The binder covers a helical surface on an FAD-dependent oxidoreductase from Vibrio cholerae, where hydrophobic side chains lie among charged and polar ones. It is an antibody Fv, with VH and VL each numbered sequentially. The structures and binding effects here are inferred by computation, not observed.

Target sequence: MSQTTKTTTLLVIGGGPGGYVAAIRAGQLGVPTILVEGERLGGTCLNIGCIPSKALIHAAEEYEKARHYADGSALGISVSNPSIDVARTVAWKDGIVGRLTGGVAALLKKNGVEVVQGWAHLVDGKTAQVETAAGSVRIQC

Starting design: VH: QVQLVQSGAEVKKPGSSVKVSCKASGGSSDDIYISWVRQAPGQGLEWMGSININRGTTNYAQKFQGRVTITADESTSTAYMELSSLRSEDTAVYYCAREELNAFAHWGQGTLVTVSS VL: DIQMTQSPSSVSASVGDRVTITCRASQGIGIFLNWYQQKPGKAPKLLIYAAASLQSGVPSRFSGSGSGTDFTLTISSLQPEDFATYYCQQVLFLQTFGQGTKVEIK

The two are predicted to dock like this:
């Protein structure tokens, strides 16, 4: 129902690696910049894909090492009844993701980039309409 | 004015443990990330692990998994690093560092730990 | 762990020289790369964060570049106080330092 209008020199649509890098650099150069992200800042890689998968793979590799040590190692290391608590592993992974996404948010803020949480739709080459939880935002370049 | 003050130098025997403290002051009181980094004489920097003091969540370098335990006391803004089963190659300066913007902007003065028979 | 490999291991250079140090990650790390300077007996000092952002108080002769796997620290005109060891650090996953590059007087 409510609508606001914002103006900026640069509009970045999408808060994944390409988007937040560009926005941070623009802010560093003093260019007024708005970044719009519909889901989570950091994009798929930080939140859903590369980093969560890497964290889970790392935990799996450490568990596999523990299982191999249960069979005895040439190094003399042994482990009795190795186990893994999956809920703790997931919580650990979420902490890694949170640290990275928090750092991205802080870098954007430090460089004066305004972040709008919502879904952008281009109206024309210089205007976007952003649907947020609080209502519509019109952004003009 | 972020400041990190570490506990004093230690001399330890092989097979024992050492616990080094790092008291943080200044800066934001929430989301305090402290990392531990060691440096053996003439060697490079080696990240050991980290903790978020406020949430208690930890991460460890694979090399130190199982030998290092990092803890914190949020009420005093102090992090602790305990290294067990000490060997002579654990002789090093142990630093704590506070993370800002995913970088170690502030470092403690270092704690020399000497492991000798 | 993500391995960080620095080149060269050491550099002999004169005051005024342009010095370039490279750092390669074993897998993509985006811009999650920092550079530190360390002098003997001192704690490391942050120079560059987020691959290319200059830390406050660091002279502008220092610059960083790169993304993904290949990164460069450049000292445009070496000064006497720049003779030190330089480390890169990835902070994407479980944080790893490179082995260091020592910059010495020629």
């Amino acid at each position: 129902m409510s609508q606001t209008t914002k103006t900026t020199t640069l509009l970045v649509i999408g808060g994944g690696p390409g988007g937040y890098v560009a926005a941070i650099r623009a802010g560093q150069l003093g260019v007024p910049t708005i970044l719009v992200e519909g889901e989570r800042l950091g994009g798929t890689c930080l939140n859903i894909g590369c980093i969560p998968s890497k964290a889970l793979i790392h935990a799996a590799e450490e568990y596999e090492k523990a299982r191999h040590y249960a069979d005895g190692s040439a190094l003399g290391i042994s482990v009795s009844n190795p186990s893994i608590d999956v809920a703790r592993t997931v919580a650990w992974k979420d902490g890694i993701v949170g640290r990275l996404t928090g750092g991205v948010a802080a870098l954007l803020k430090k460089n004066g980039v305004e972040v709008v949480q919502g879904w952008a739709h281009l109206v024309d080459g210089k205007t976007a309409q952003v649907e947020t939880a609080a209502g519509s935002v019109r952004i003009q370049c | 004015q972020v400041q990190l003050v570490q506990s004093g130098a230690e001399v330890k025997k092989p097979g024992s443990s050492v616990k080094v403290s790092c008291k943080a002051s200044g800066g934001s009181s929430d989301d305090i990330y402290i990392s531990w980094v060691r440096q053996a004489p003439g060697q490079g920097l080696e990240w050991m692990g980290s903790i978020n003091i406020n949430r208690g969540t930890t991460n460890y370098a694979q090399k130190f998994q199982g030998r290092v335990t990092i803890t914190a006391d949020e009420s005093t803004s102090t992090a602790y690093m305990e290294l067990s089963s000490l060997r002579s190659e654990d002789t090093a300066v142990y630093y704590c560092a506070r993370e800002e913007l995913n970088a170690f902007a502030h470092w403690g003065q270092g704690t020399l730990v000497t492991v000798s028979s | 762990d993500i391995q960080m490999t620095q080149s060269p291991s050491s550099v002999s250079a004169s005051v005024g020289d342009r010095v370039t140090i490279t750092c390669r990650a074993s897998q993509g790390i985006g811009i999650f790369l920092n550079w530190y300077q360390q002098k003997p007996g001192k704690a490391p000092k942050l120079l560059i964060y987020a691959a290319a952002s200059l830390q406050s108080g660091v002279p502008s002769r220092f610059s960083g570049s790169g993304s993904g796997t290949d990164f460069t620290l450049t000292i445009s005109s070496l000064q006497p106080e720049d003779f030190a060891t330089y480390y890169c650090q990835q902070v994407l996953f479980l944080q790893t330092f490179g082995q260091g590059t020592k910059v010495e007087i020629k």

Each mutant is built on and compared with the best design so far, called the template.

## Three peripheral contacts

VH N59 hydrogen-bonds to target W92, VH L101 lies against target A106, L107 and K110, and VL F32 meets target Y20 and L100. Does VH N59V + VH L101I + VL F32M disrupt association?

No, predicted association is essentially unaffected, and the template stays. I101 and M32 keep their predecessors' partners, while V59 trades the hydrogen bond for packing on target W92 and I96. Similar hydrophobic coverage may explain the tie.

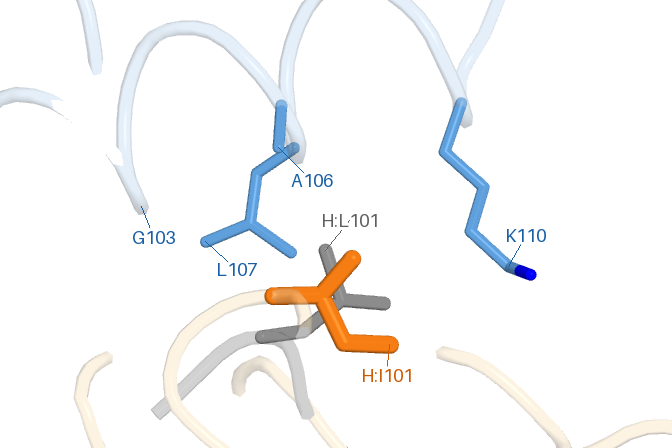
VH L101I beside target G103, A106, L107 and K110, with the old side chain gray, the new one orange and the target blue. In every panel, a dashed line is a polar contact in that particular model; the text goes by what most predictions agree on, which may be fewer bonds.

## Arginine in CDR-H1

VH Y33 rests against target R99. Is VH Y33R bad news for binding?

Yes, predicted binding suffers badly, and the mutant cannot be placed reliably on the target. Repulsion between the two arginines is a plausible cause.

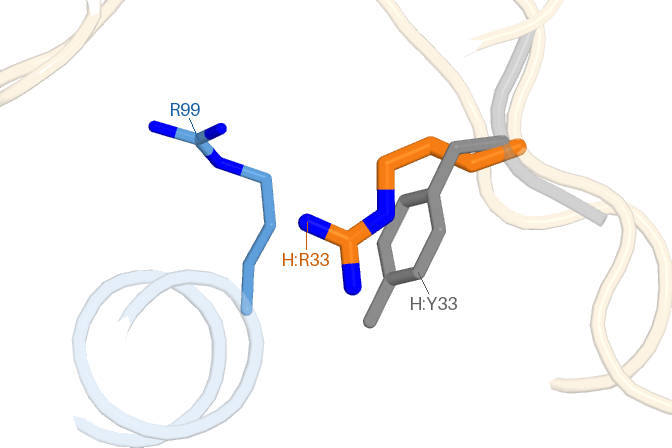
VH Y33R and target R99, with the mutant overlaid on the template's pose.

## Changes across three loops

VH T58 grazes target W92, VH N102 hydrogen-bonds to the backbone of target R99, and VL L94 brushes target H58 and W92. After VH T58I + VH N102A + VL L94Y, how well does the Fv bind?

Probably less well than before. The modelled arrangement is too uncertain to show which mutation is responsible.

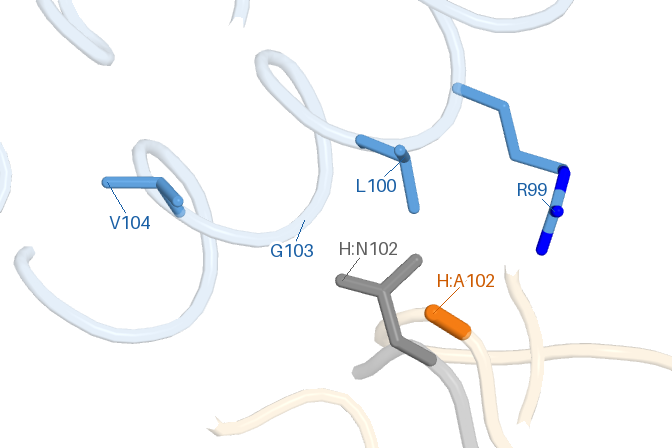
VH N102A near target R99, L100, G103 and V104.

## A glycine in CDR-L1

VL G30 has no lasting contact with the target. How would you characterise the effect of VL G30E?

It is favourable: predicted binding improves. E30 both packs against target Y20 and hydrogen-bonds to it, probably because glutamate offers the reach and the acceptor that glycine lacks. This mutant becomes the template.

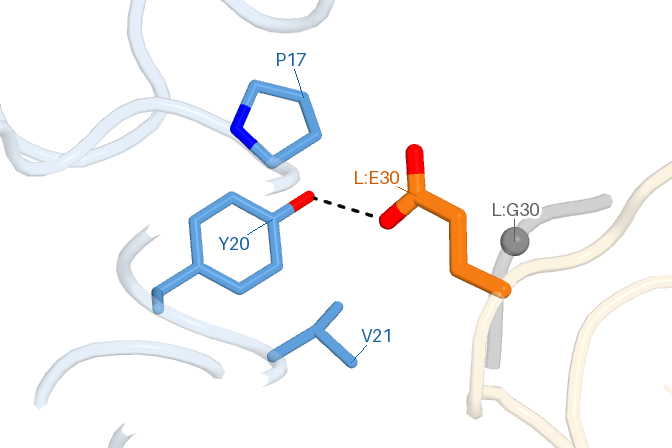
VL G30E with target P17, Y20 and V21.

## CDR-H2 and the CDR-L2 region

VH N59 now hydrogen-bonds to target W92 and packs against W92 and I96. VL Y49 leans on target L107, and VL A51 skims target R25. Is VH N59L + VL Y49S + VL A51Y a stronger binder than the template?

No, it is predicted to be weaker. L59 keeps only the W92 packing, S49 loses L107, and Y51 merely grazes target V21. Contacts elsewhere come and go. Lost packing may contribute, but no single mutation can be blamed.

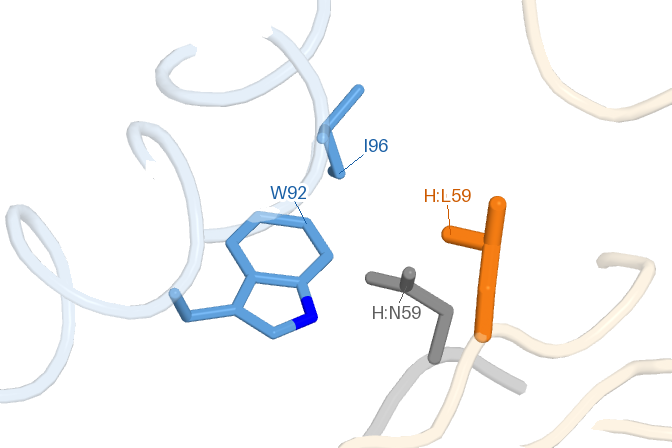
VH N59L beside target W92 and I96.

## One added hydroxyl

VL F32 sits against target Y20, L100 and V104. True or false: VL F32Y would outperform the template?

False, it is expected to underperform. Y32 gains a hydrogen bond to Y20 but loses V104. This greasy patch may disfavour a hydroxyl, consistent with nonpolar methionine being tolerated in the first mutant.

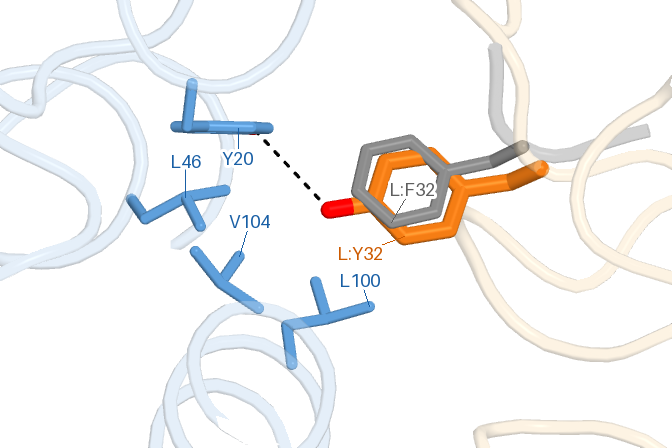
VL F32Y among target Y20, L46, L100 and V104.

## Two VH positions and one in VL

In this template, the backbone of VH T58 hydrogen-bonds to target W92, VH N102 only brushes target R99, L100, G103, V104 and L107, and VL L33 makes no sustained contact. Does VH T58A + VH N102L + VL L33V disrupt association?

No, predicted association is greatly promoted. L102 settles against R99 and G103, A58 only grazes W92, and V33 stays off the target, while VL F32 loses target L100. Leucine may fill the space that a glycine leaves on the helix, although the three effects cannot be separated. All three mutations join VL G30E in the template.

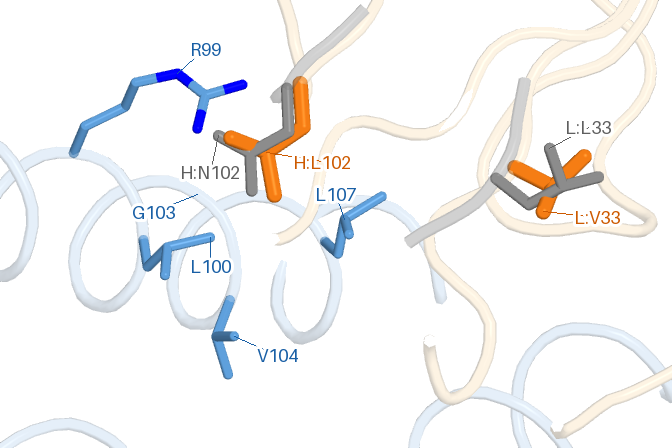
VH N102L + VL L33V, with target R99, L100, G103, V104 and L107.

## A longer polar side chain

VL S53 hydrogen-bonds to target Q28. Is VL S53Q bad news?

No, the prediction is neutral, and serine stays. Q53 keeps that bond, packs on Q28 and adds a hydrogen bond to target N111. However, VL E30 and I31 lose packing on target Y20 and I24 respectively, so gains and losses may cancel.

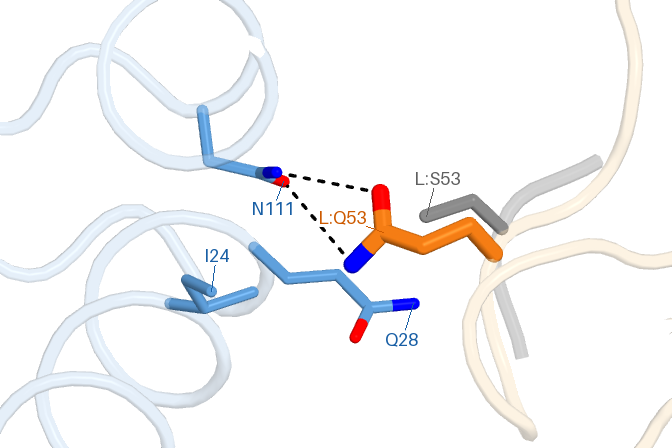
VL S53Q near target I24, Q28 and N111.

## Acid to amide

VH E99 forms a salt bridge with target R99. After VH E99Q, how well does the Fv bind?

Probably far less well, and no dependable bound structure emerges. Glutamine is about the same size as glutamate, so the missing negative charge is the likely cause.

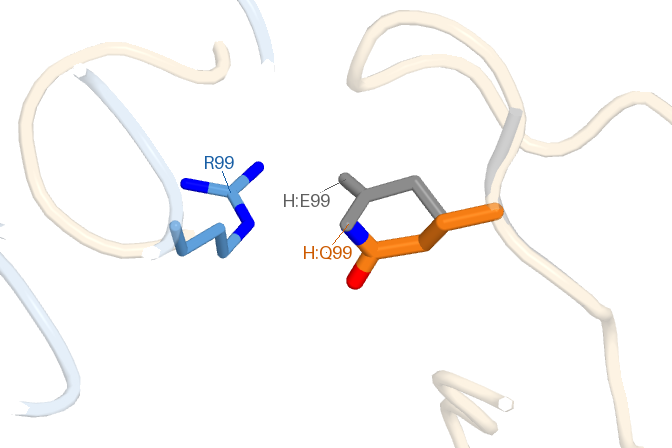
VH E99Q and target R99, superimposed on the template's pose.

## A framework tyrosine

VL Y49 packs against target L107. What is the effect of VL Y49R?

It is strongly unfavourable: computed binding falls, and the Fv's placement becomes uncertain. Arginine probably covers leucine less well than a ring does, and brings positive charge near target K110.

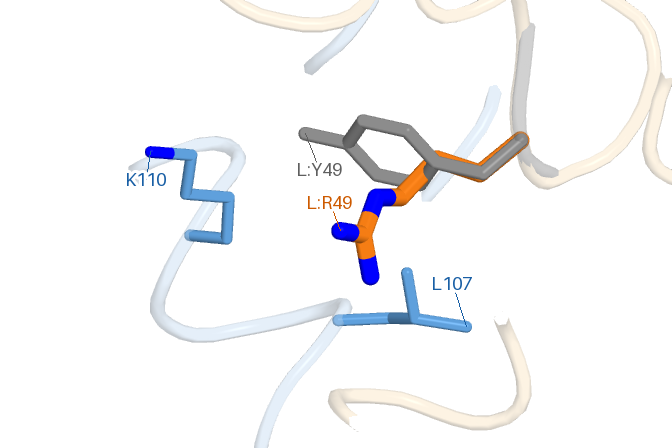
VL Y49R with target L107 and K110, shown in the template's pose.

## Both third loops

VH L101 contacts target A106, L107 and K110, VH L102 contacts target R99 and G103, and VL F93 covers target K54, A55 and I96. Is VH L101I + VH L102V + VL F93Q stronger than the template?

No, it is predicted to be much weaker. I101 keeps its partners, but V102 makes only glancing contacts and Q93 exchanges its packing for a hydrogen bond to K54. Since L101I appeared in an earlier tie, suspicion falls on lost packing at 102, 93 or both.

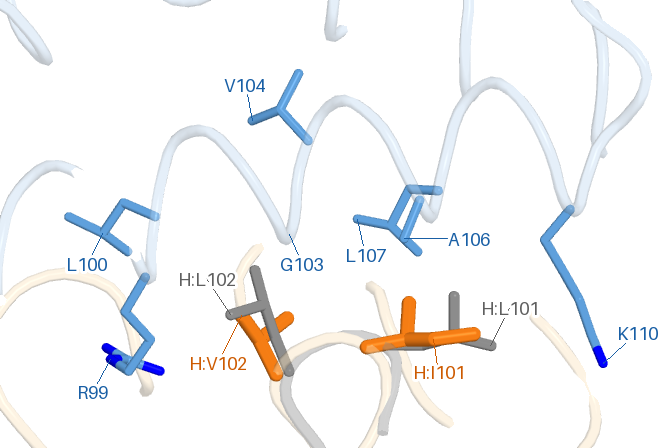
VH L101I + VH L102V against target R99, L100, G103, V104, A106, L107 and K110.

## A shorter amide

VL Q95 only just reaches target R99. True or false: VL Q95N would outperform the template?

False, the two are predicted to tie, so Q95 stays. N95 touches R99 just as lightly, suggesting that neither amide contributes much.

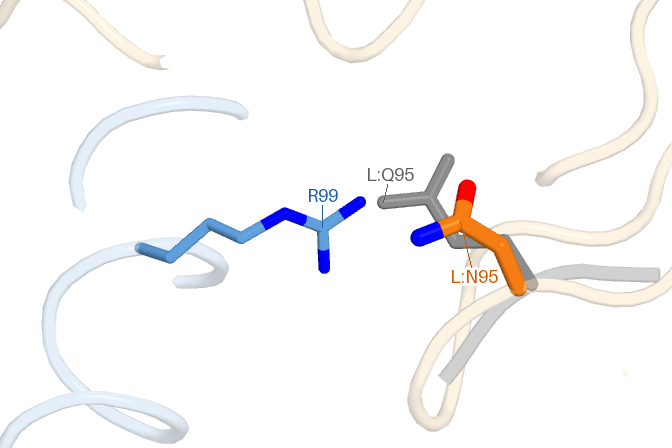
VL Q95N near target R99.

## Alanine in CDR-H3

VH L101 still lies on target A106, L107 and K110. Does VH L101A disrupt association?

No, modelled association is about the same, and the template is kept. A101 loses only K110, which VL Y49 picks up. VH L102 gains target L100 and VL S53 bonds to target N111, though VL E30 loses packing on target Y20. Neighbours seem able to compensate for the smaller side chain.

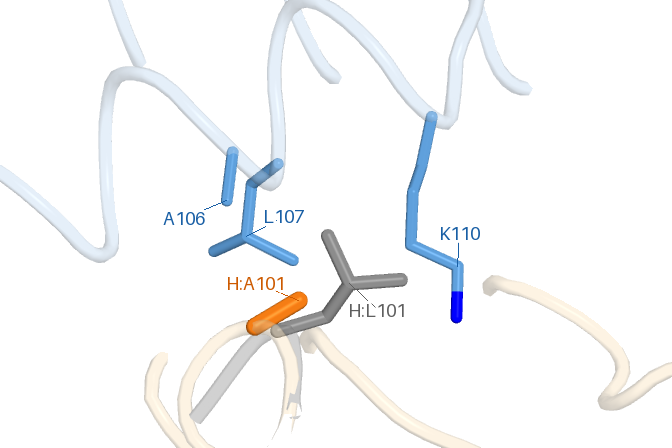
VH L101A beside target A106, L107 and K110.

## Three VL positions

VL Y49 rests on target L107, VL A52 skims target R25 and Q28, and the backbone of VL V91 hydrogen-bonds to target R99. Is VL Y49K + VL A52I + VL V91Y bad news?

Yes, predicted binding drops sharply, with no trustworthy pose to inspect. Lysine may repeat arginine's trouble at 49, but crowding by either of the other, enlarged side chains is also possible.

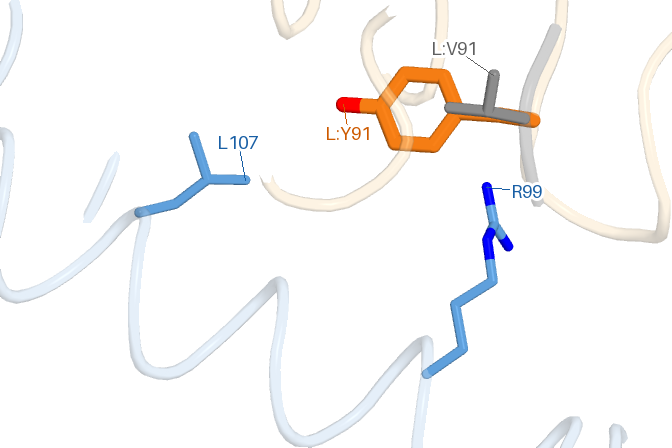
VL V91Y with target R99 and L107, laid onto the template's pose.

## Glutamate in CDR-H1

VH Y33 still packs against target R99. After VH Y33E, how well does the Fv bind?

Probably about as well as before, so tyrosine stays. E33 only grazes R99 and forms no salt bridge. Favourable charge may offset the lost packing, whereas arginine here would offer repulsion instead.

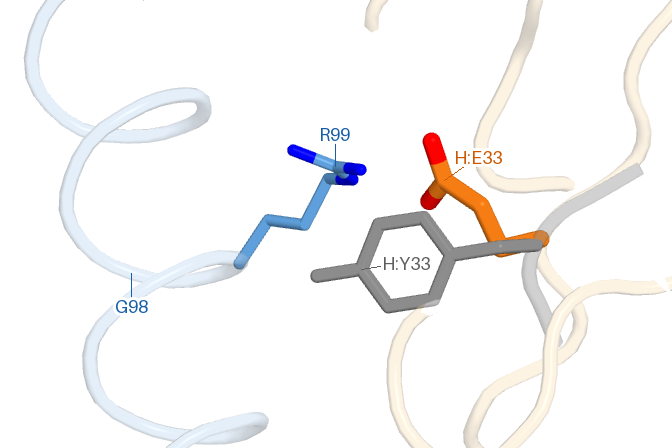
VH Y33E near target G98 and R99.

## What this surface asks for

The best design carries VH T58A + VH N102L + VL G30E + VL L33V. It is predicted to bind far better than the start, with moderate confidence in the modelled interface.

Final design: VH: QVQLVQSGAEVKKPGSSVKVSCKASGGSSDDIYISWVRQAPGQGLEWMGSININRGTANYAQKFQGRVTITADESTSTAYMELSSLRSEDTAVYYCAREELLAFAHWGQGTLVTVSS VL: DIQMTQSPSSVSASVGDRVTITCRASQGIEIFVNWYQQKPGKAPKLLIYAAASLQSGVPSRFSGSGSGTDFTLTISSLQPEDFATYYCQQVLFLQTFGQGTKVEIK

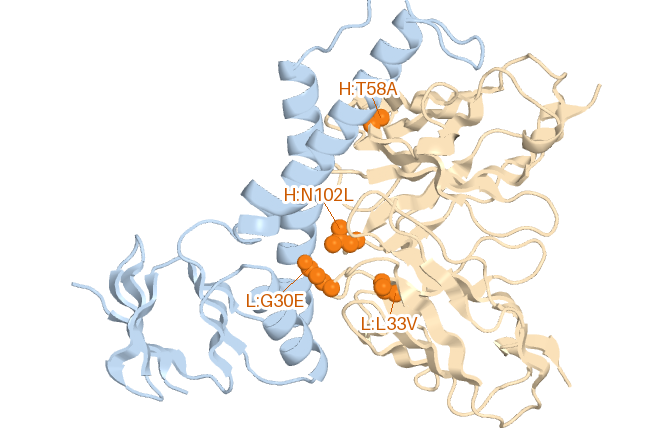
The final complex, with the target pale blue, the binder pale orange and side chains changed from the start as orange spheres.

The predictions favour a binder organised around target R99, with an acid at VH 99, a backbone hydrogen bond from VL 91, and tyrosine or glutamate at VH 33. At target Y20, they favour glutamate at VL 30 and a nonpolar side chain at VL 32.

They also favour hydrophobic cover: tyrosine at VL 49 over target L107, leucine at VH 102 over target G103, and phenylalanine at VL 93 over target K54, A55 and I96. Evidence for the last two comes only from combined mutations. VH 101, VL 53 and VL 95 appear more forgiving.

The changes to avoid, by these predictions, are neutralising VH E99, placing positive charge at VH 33 or VL 49, and giving up hydrophobic packing for an extra hydrogen bond.